# Tuning a helical minibinder against NusB

The starting design was a 64-residue helical minibinder, modelled with its third helix lying across the target's helices and its first helix resting alongside. The target was NusB, a transcription antitermination factor from Pseudomonadota.

Target sequence: MTTSSTPAKSARRKARELALQGLFEWLLAGTDAGAIEAFLHERYPTIKLDRELFESLLHGCIREAAALDEALQPYLDRPSRELSPVEHALLLLGAYEMRFLPEVPYKVIINEAVDLA

Starting binder: MKLSKKERKELMEIMDKLIEAHKKGEFDWKKDFHEEFKEFGFSESAARILNALFAFILKELDKR

Folding the sequences together gives this model.
Amino acid sequence: MTTSSTPAKSARRKARELALQGLFEWLLAGTDAGAIEAFLHERYPTIKLDRELFESLLHGCIREAAALDEALQPYLDRPSRELSPVEHALLLLGAYEMRFLPEVPYKVIINEAVDLA
Amino acid sequence: MKLSKKERKELMEIMDKLIEAHKKGEFDWKKDFHEEFKEFGFSESAARILNALFAFILKELDKR
């Protein structure tokens, strides 16, 4: 069985990976989304990704983080502040997609979480 | 954690059945499935992430 995906799936995977990196930076240092975008653009000037999705994920997760953390808290065994930045970023990413990007099937969200975790 | 193709397919089939049972009111997702995910082979960290995310997904599906 092949794991090959359409070009759109590959571009979406890249967007999620870069958004995860940006969220990691935000969680560690509080760097604002615009500065994170500028930094990532300078570091990866020719990267090909779904830029609309990347920007939506990065800015959306940061904007909605407090509400998403609150919604996730009943299902966690510790406060969100005690999660590693990678754990926290992965949760925010998946929760944001589920709540705000209804065109993304939930099975894609689960599958991507399994891959990134 | 990287699953084999067979393991990934089995996980998704199990999740499909649980989601369908949830929609019918025949199953409540336990918020504490960490042990089940660890028995499937996930690390402690991955199990925490997947448990919380799956519970969140079920809650969001109830809204649709």

Binder helix 3 supplied a hydrophobic stripe (I49, L50, A52, L53, F56, I57 and L61), with salt bridges from R48 to target D77 and E87 and from E60 to target R99. Helix 1 met the target between Y106 and D115.

All structures and all shifts in binding described here were computed, and none was checked by experiment. Each mutant was built on, and compared with, the best design so far, called the template. Residues numbered above 64 belong to the target.

## Helix 1 and the middle of helix 3

The first mutant was D16->E/F54->R. Binder D16 had formed a salt bridge with target K107, and F54 had rested against I110. The pair was predicted to be neutral, so the template stayed. E16 kept the bridge and lay against K107, while R54 found no lasting partner. The contact between F54 and I110 was apparently dispensable, unless E16 made up for it.

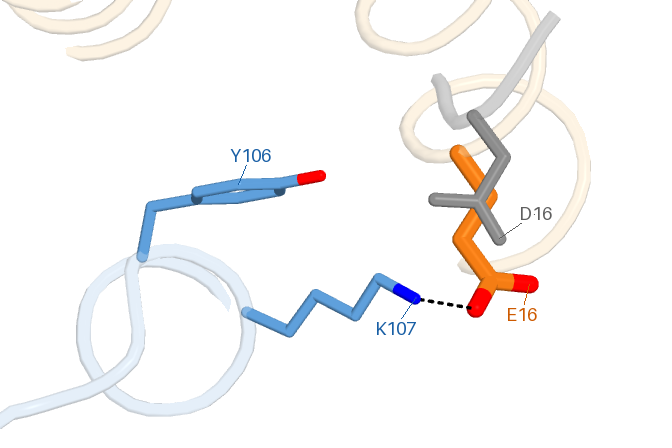
D16->E near target Y106 and K107, with the old side chain in gray, the new one in orange and target residues in blue. Throughout, dashed lines are the polar contacts of just the one model drawn; only those that persist from model to model count as bonds in the text.

A55->I enlarged a small side chain that touched target Y75. Predicted binding hardly moved, and the change was not kept. I55 met the same tyrosine, and binder F56 now reached it too, but I49 lost touch with L90. There seemed to be room here for extra bulk, though little reward for it.

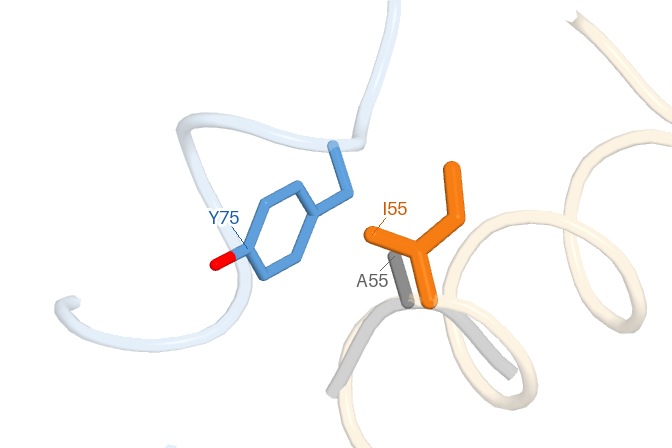
A55->I beside target Y75.

D16->E/F54->P again altered the binder's partners for K107 and I110. This combination was predicted to diminish binding and was dropped. E16 behaved as before, P54 made no persistent contact, and binder R8 and F42 came away from N111 and V114, respectively. Since only position 54 differed from the first mutant, proline was the likely culprit. It lacks a backbone NH for the helical hydrogen bond and probably distorted helix 3.

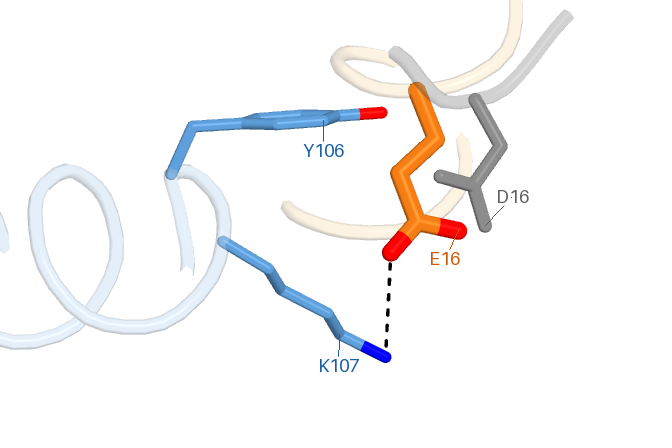
D16->E with target Y106 and K107.

L50->F/L53->S changed two leucines, the first lying against target A113 and V114 and the second over G94. The prediction was deleterious, and the template was retained. F50 shifted to I110, S53 only grazed L91 and I110, and binder I49 lost L91. A glycine leaves a hollow in a helix surface that leucine can fill and a small, polar serine cannot. That could explain the loss, although neither change was tested alone.

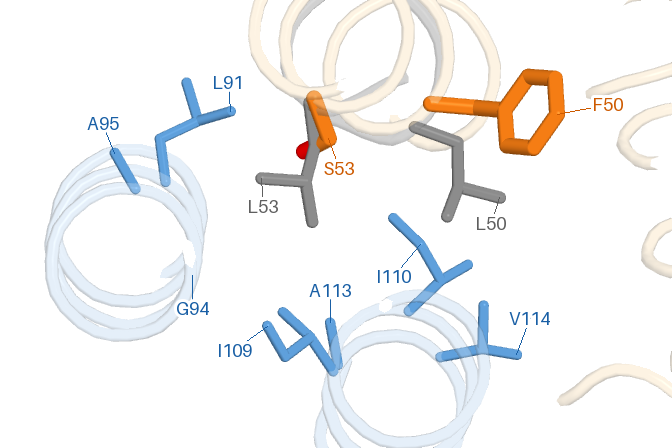
L50->F and L53->S among target L91, G94, A95, I109, I110, A113 and V114.

In A55->W/K59->V, both original residues faced target Y75, the alanine touching it and the lysine just brushing it. The mutant was predicted to be neutral and went no further. W55 lay against the tyrosine, and V59 remained at the margin. Even a large ring found no new partner, suggesting that position 55 sat on an open edge.

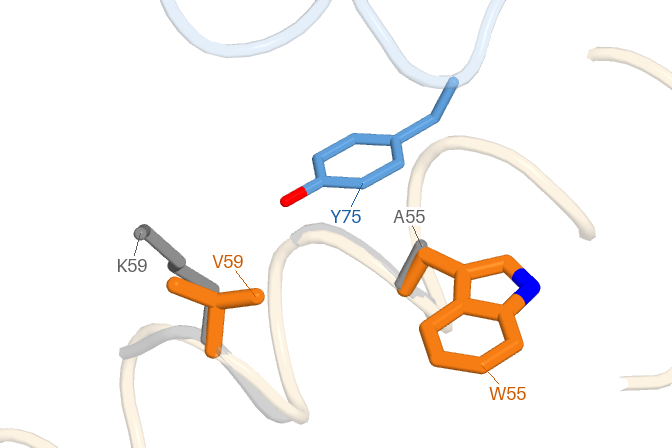
A55->W and K59->V around target Y75.

R8->V/I19->V shortened two side chains on helix 1. R8 had hydrogen-bonded to target N111 and paired with D115, while I19 had touched Y106. Binding was predicted to stay about level, leaving the template in place. V19 still reached Y106, but V8 lost both polar interactions and only skimmed N111. Exposed polar pairs compete with water, which may be why these seemed to be worth so little.

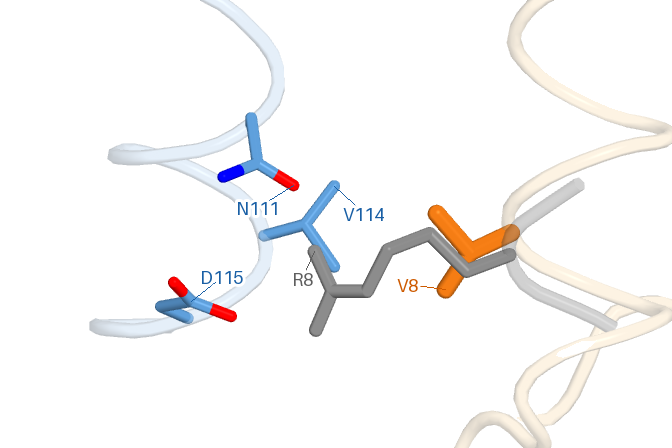
R8->V near target N111, V114 and D115.

## The two ends of helix 3

E60->A trimmed a glutamate that had lain against target M98 and R99 and formed a salt bridge with the arginine. This was predicted to diminish binding and was discarded. A60 touched only M98, and neighboring binder L61 lost Y106. The glutamate probably contributed through both its charge and its reach. It may also have offset binder K63, which sat near the similarly charged R99.

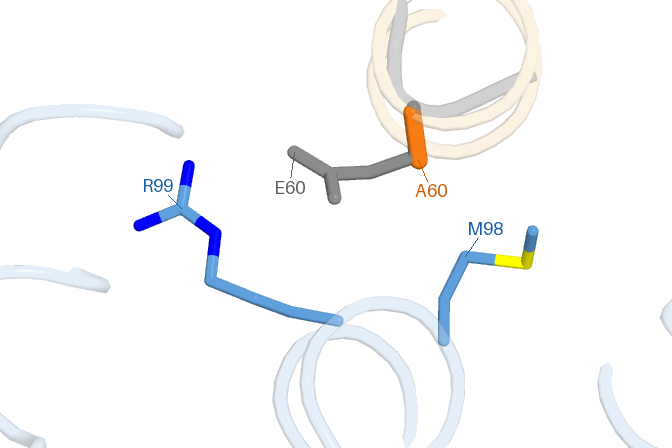
E60->A facing target M98 and R99.

Toward the other end of the helix, I49->E replaced an isoleucine in contact with target E87, L90 and L91. The change came out neutral in the prediction and was not adopted. E49 still lay against E87 and L90, but it lost L91 and brought a negative charge close to E87, while binder S45 lost its hydrogen bond. The contacts did not explain why this was tolerated.

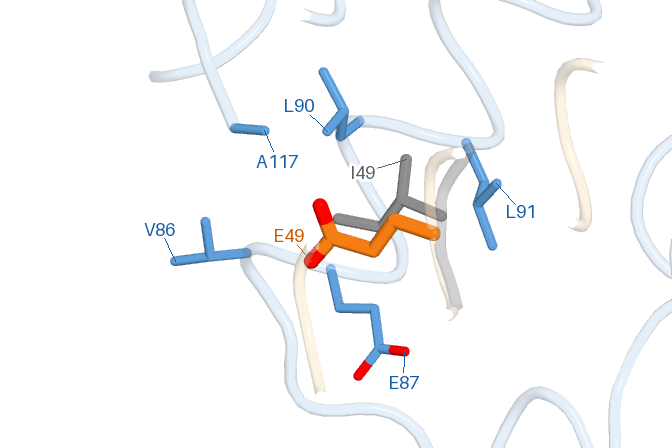
E49 in place of isoleucine (I49->E) among target V86, E87, L90, L91 and A117.

S45->H replaced the serine that hydrogen-bonded to target E87. No real difference in binding was predicted, so the template kept its serine. H45 made only glancing contact with R78 and E87, which suggested that the hydrogen bond had mattered little.

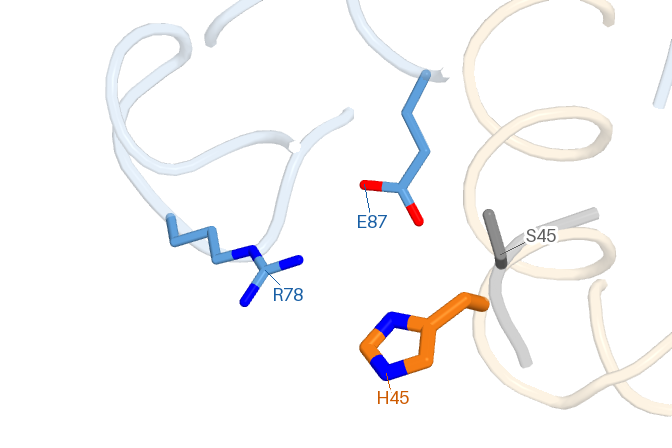
S45->H near target R78 and E87.

S45->E/L50->F altered that same serine together with the leucine against target A113 and V114. The pair was predicted to boost binding and became the template. E45 hydrogen-bonded to S84 and lay against E87 despite their like charges. F50 covered A113 and V114, and binder R48 gained contact with R78, although F42 lost V114.

The new hydrogen bond, the broader aromatic surface or both could have helped. Because phenylalanine at 50 was workable here, the serine at 53 became the likelier cause of the earlier loss.

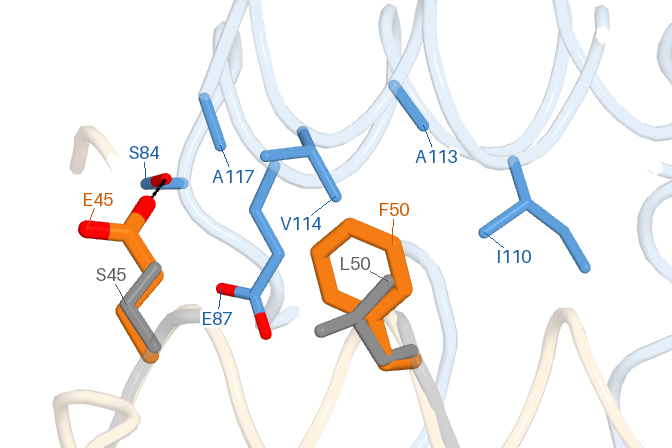
S45->E and L50->F with target S84, E87, I110, A113, V114 and A117.

A46->M lengthened an alanine that had no consistent contact with the target. It was predicted to be beneficial and was carried forward with E45 and F50. M46 reached target A117, while R48 gave up its recent contact with R78. As the only change in this mutant, the methionine could take the credit, most likely because its flexible, nonpolar chain spanned a gap and extended the hydrophobic stripe.

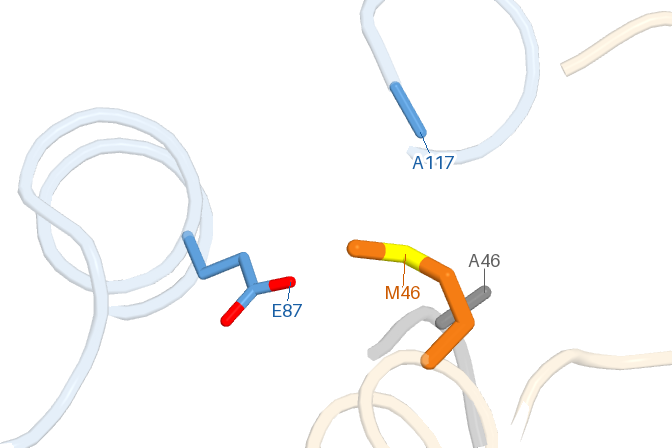
A46->M near target E87 and A117.

I49->T came next, at a position that touched target E87 and L91 in this template. Binding was predicted to diminish, so isoleucine stayed. T49 kept both neighbors, but on helix 1, R8 lost V114, L11 lost I110 and D16 lost a hydrogen bond to Y106.

Polarity alone was a poor explanation, since glutamate had been tolerated on the earlier template. Threonine is shorter than either residue and less suited to a helix, so it may have filled the site poorly and shifted how the binder sat.

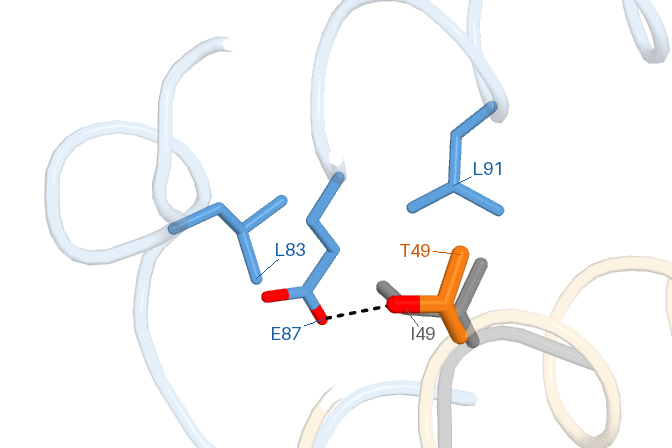
I49->T among target L83, E87 and L91.

## Helix 3 around target M98, and helix 1 near I110

A52->V/F56->R changed an alanine tucked against target Y75 and L76, and a phenylalanine surrounded by L68, A71, L72, A95, M98 and R99. The mutant was predicted to be strongly deleterious and was rejected. The complex could not be modelled reliably, so no new contacts could be read from it. Arginine would plausibly have forced a positive charge into a greasy pocket beside R99, and valine may also have crowded the site at 52.

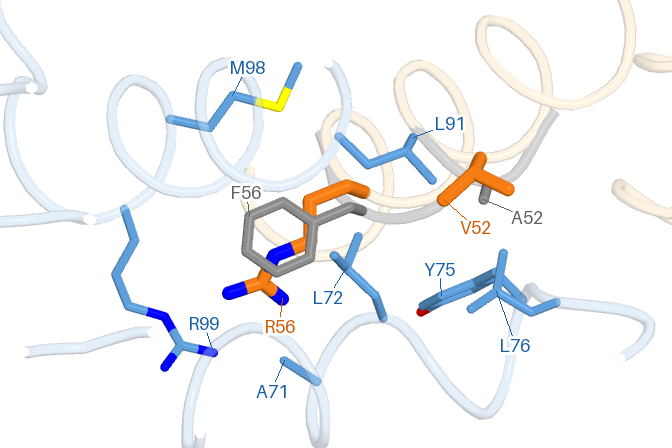
A52->V and F56->R with target A71, L72, Y75, L76, L91, M98 and R99.

L53->P/E60->Q altered the leucine over target G94 and the glutamate paired with R99. Predicted binding fell sharply, and the template was unchanged. Here too the binder's placement was uncertain. Proline probably disrupted the middle of the main binding helix while uncovering G94, and glutamine could not have kept the salt bridge. Their shares of the loss could not be separated.

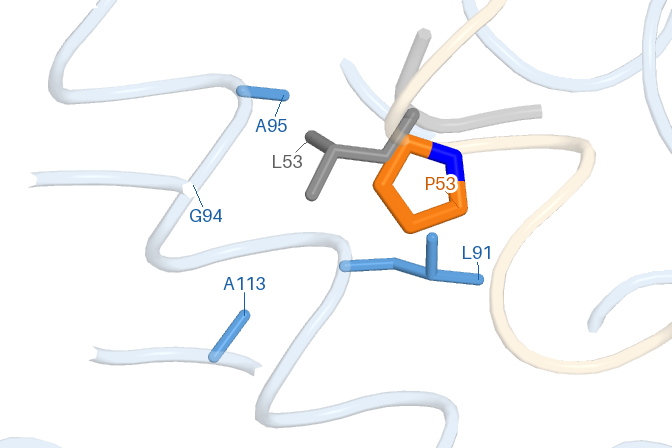
L53->P near target L91, G94, A95 and A113.

In L11->N/E60->R, the helix 1 leucine had touched target I110, and the glutamate had again been the partner of M98 and R99. A large drop in binding was predicted, and neither change was kept. No trustworthy arrangement of the complex emerged. Reversing the charge at 60 would have set an arginine against R99, with binder K63 already nearby. Asparagine may have added to the damage by weakening the nonpolar contact with I110.

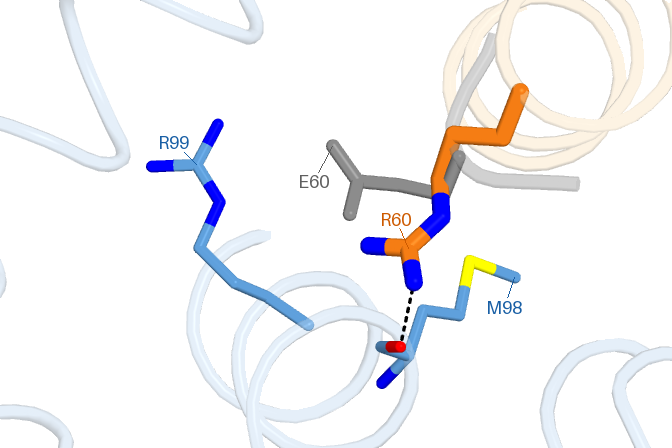
E60->R facing target M98 and R99.

M15->L/E60->Q paired the glutamine substitution with a change to a methionine that touched target Y106 and I110. This was predicted to be deleterious and was set aside. Q60 still lay against M98 and R99 but had no salt bridge. L15 kept only I110, which binder L11 no longer reached. The reduced helix 1 contacts may have contributed, but every mutant lacking E60 had fared worse, which pointed to a need for its negative charge.

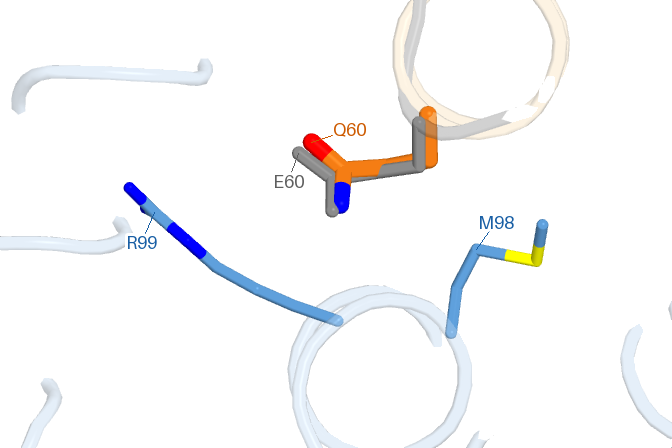
E60->Q beside target M98 and R99.

## Contacts with target K107, Y75 and E87

D16->E/A55->H returned to two familiar positions. In this template, D16 hydrogen-bonded to target Y106 and paired with K107, while A55 touched Y75. Together the changes were predicted to boost binding, and the mutant became the template. E16 kept the salt bridge without the hydrogen bond, and H55 lay against Y75. Binder R64 gained contact with M98 and a hydrogen bond to the backbone of P102.

A better-seated C-terminus may have helped, as may glutamate's greater preference for helices. The local contacts offered little explanation, and earlier mutants carrying E16 or a larger residue at 55 had shown no gain, so neither change could be singled out.

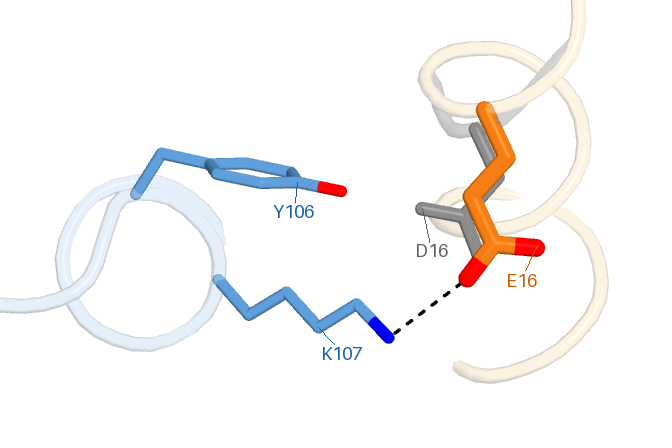
D16->E alongside target Y106 and K107.

F33->A/I49->T combined a loop phenylalanine, which had no regular target contact, with the isoleucine against E87 and L91. It was predicted to diminish binding severely and was not kept. A33 stayed clear of the target, while T49 retained both neighbors and added a hydrogen bond to E87. However, binder L11 and F54 lost I110, and R64 lost its bond to P102.

Threonine alone had been unfavorable on the previous template. The larger drop here suggested that F33 helped support the binder's own fold, though that change was never isolated.

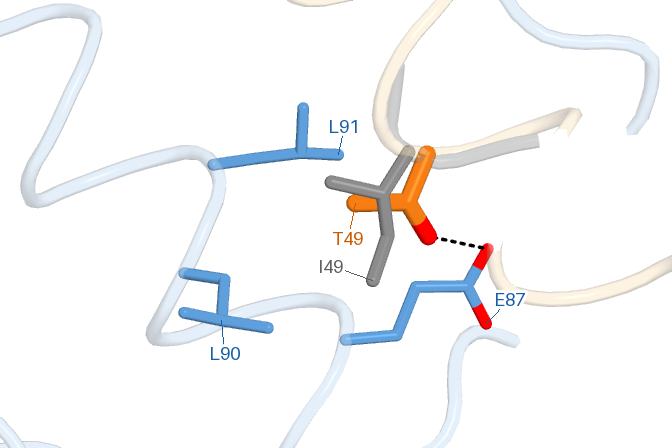
I49->T with target E87, L90 and L91.

## What the target wants from a binder

The best design overall carried D16->E/S45->E/A46->M/L50->F/A55->H. It was predicted to bind far better than the starting design, and its interface was modelled with confidence.

Final binder: MKLSKKERKELMEIMEKLIEAHKKGEFDWKKDFHEEFKEFGFSEEMARIFNALFHFILKELDKR

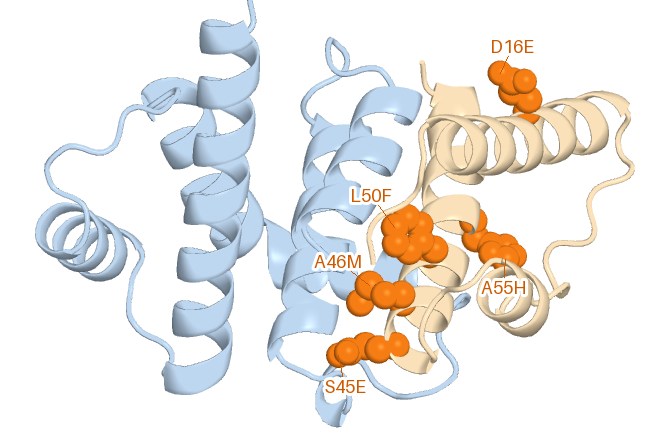
The whole final complex, with the target in pale blue, the binder in pale orange and the side chains that differ from the start as orange spheres.

The predictions favored an unbroken helix 3 with a long nonpolar face. That meant F56 in the pocket lined by target A71, L72, A95 and M98, L53 over G94, and a small A52 against Y75 and L76, although these were only tested in paired changes. Isoleucine at 49 met L91, phenylalanine suited A113 and V114 from position 50, and methionine at 46 extended the face to A117. I57 and L61, never varied, covered M98 and Y106, while L11 and M15 added nonpolar support around I110.

Among polar contacts, the clearest predicted preference was for glutamate at 60 opposite target R99. Glutamates also fitted at 16, by K107, and at 45, though each was adopted alongside another change. Positions 8, 54, 55 and 59 appeared more forgiving.

The predictions argued against proline within helix 3, a charge in the F56 pocket, a neutral or positive residue at 60, and short polar side chains at 49 or 53. They also suggested leaving F33 intact, even though it made no lasting contact with NusB.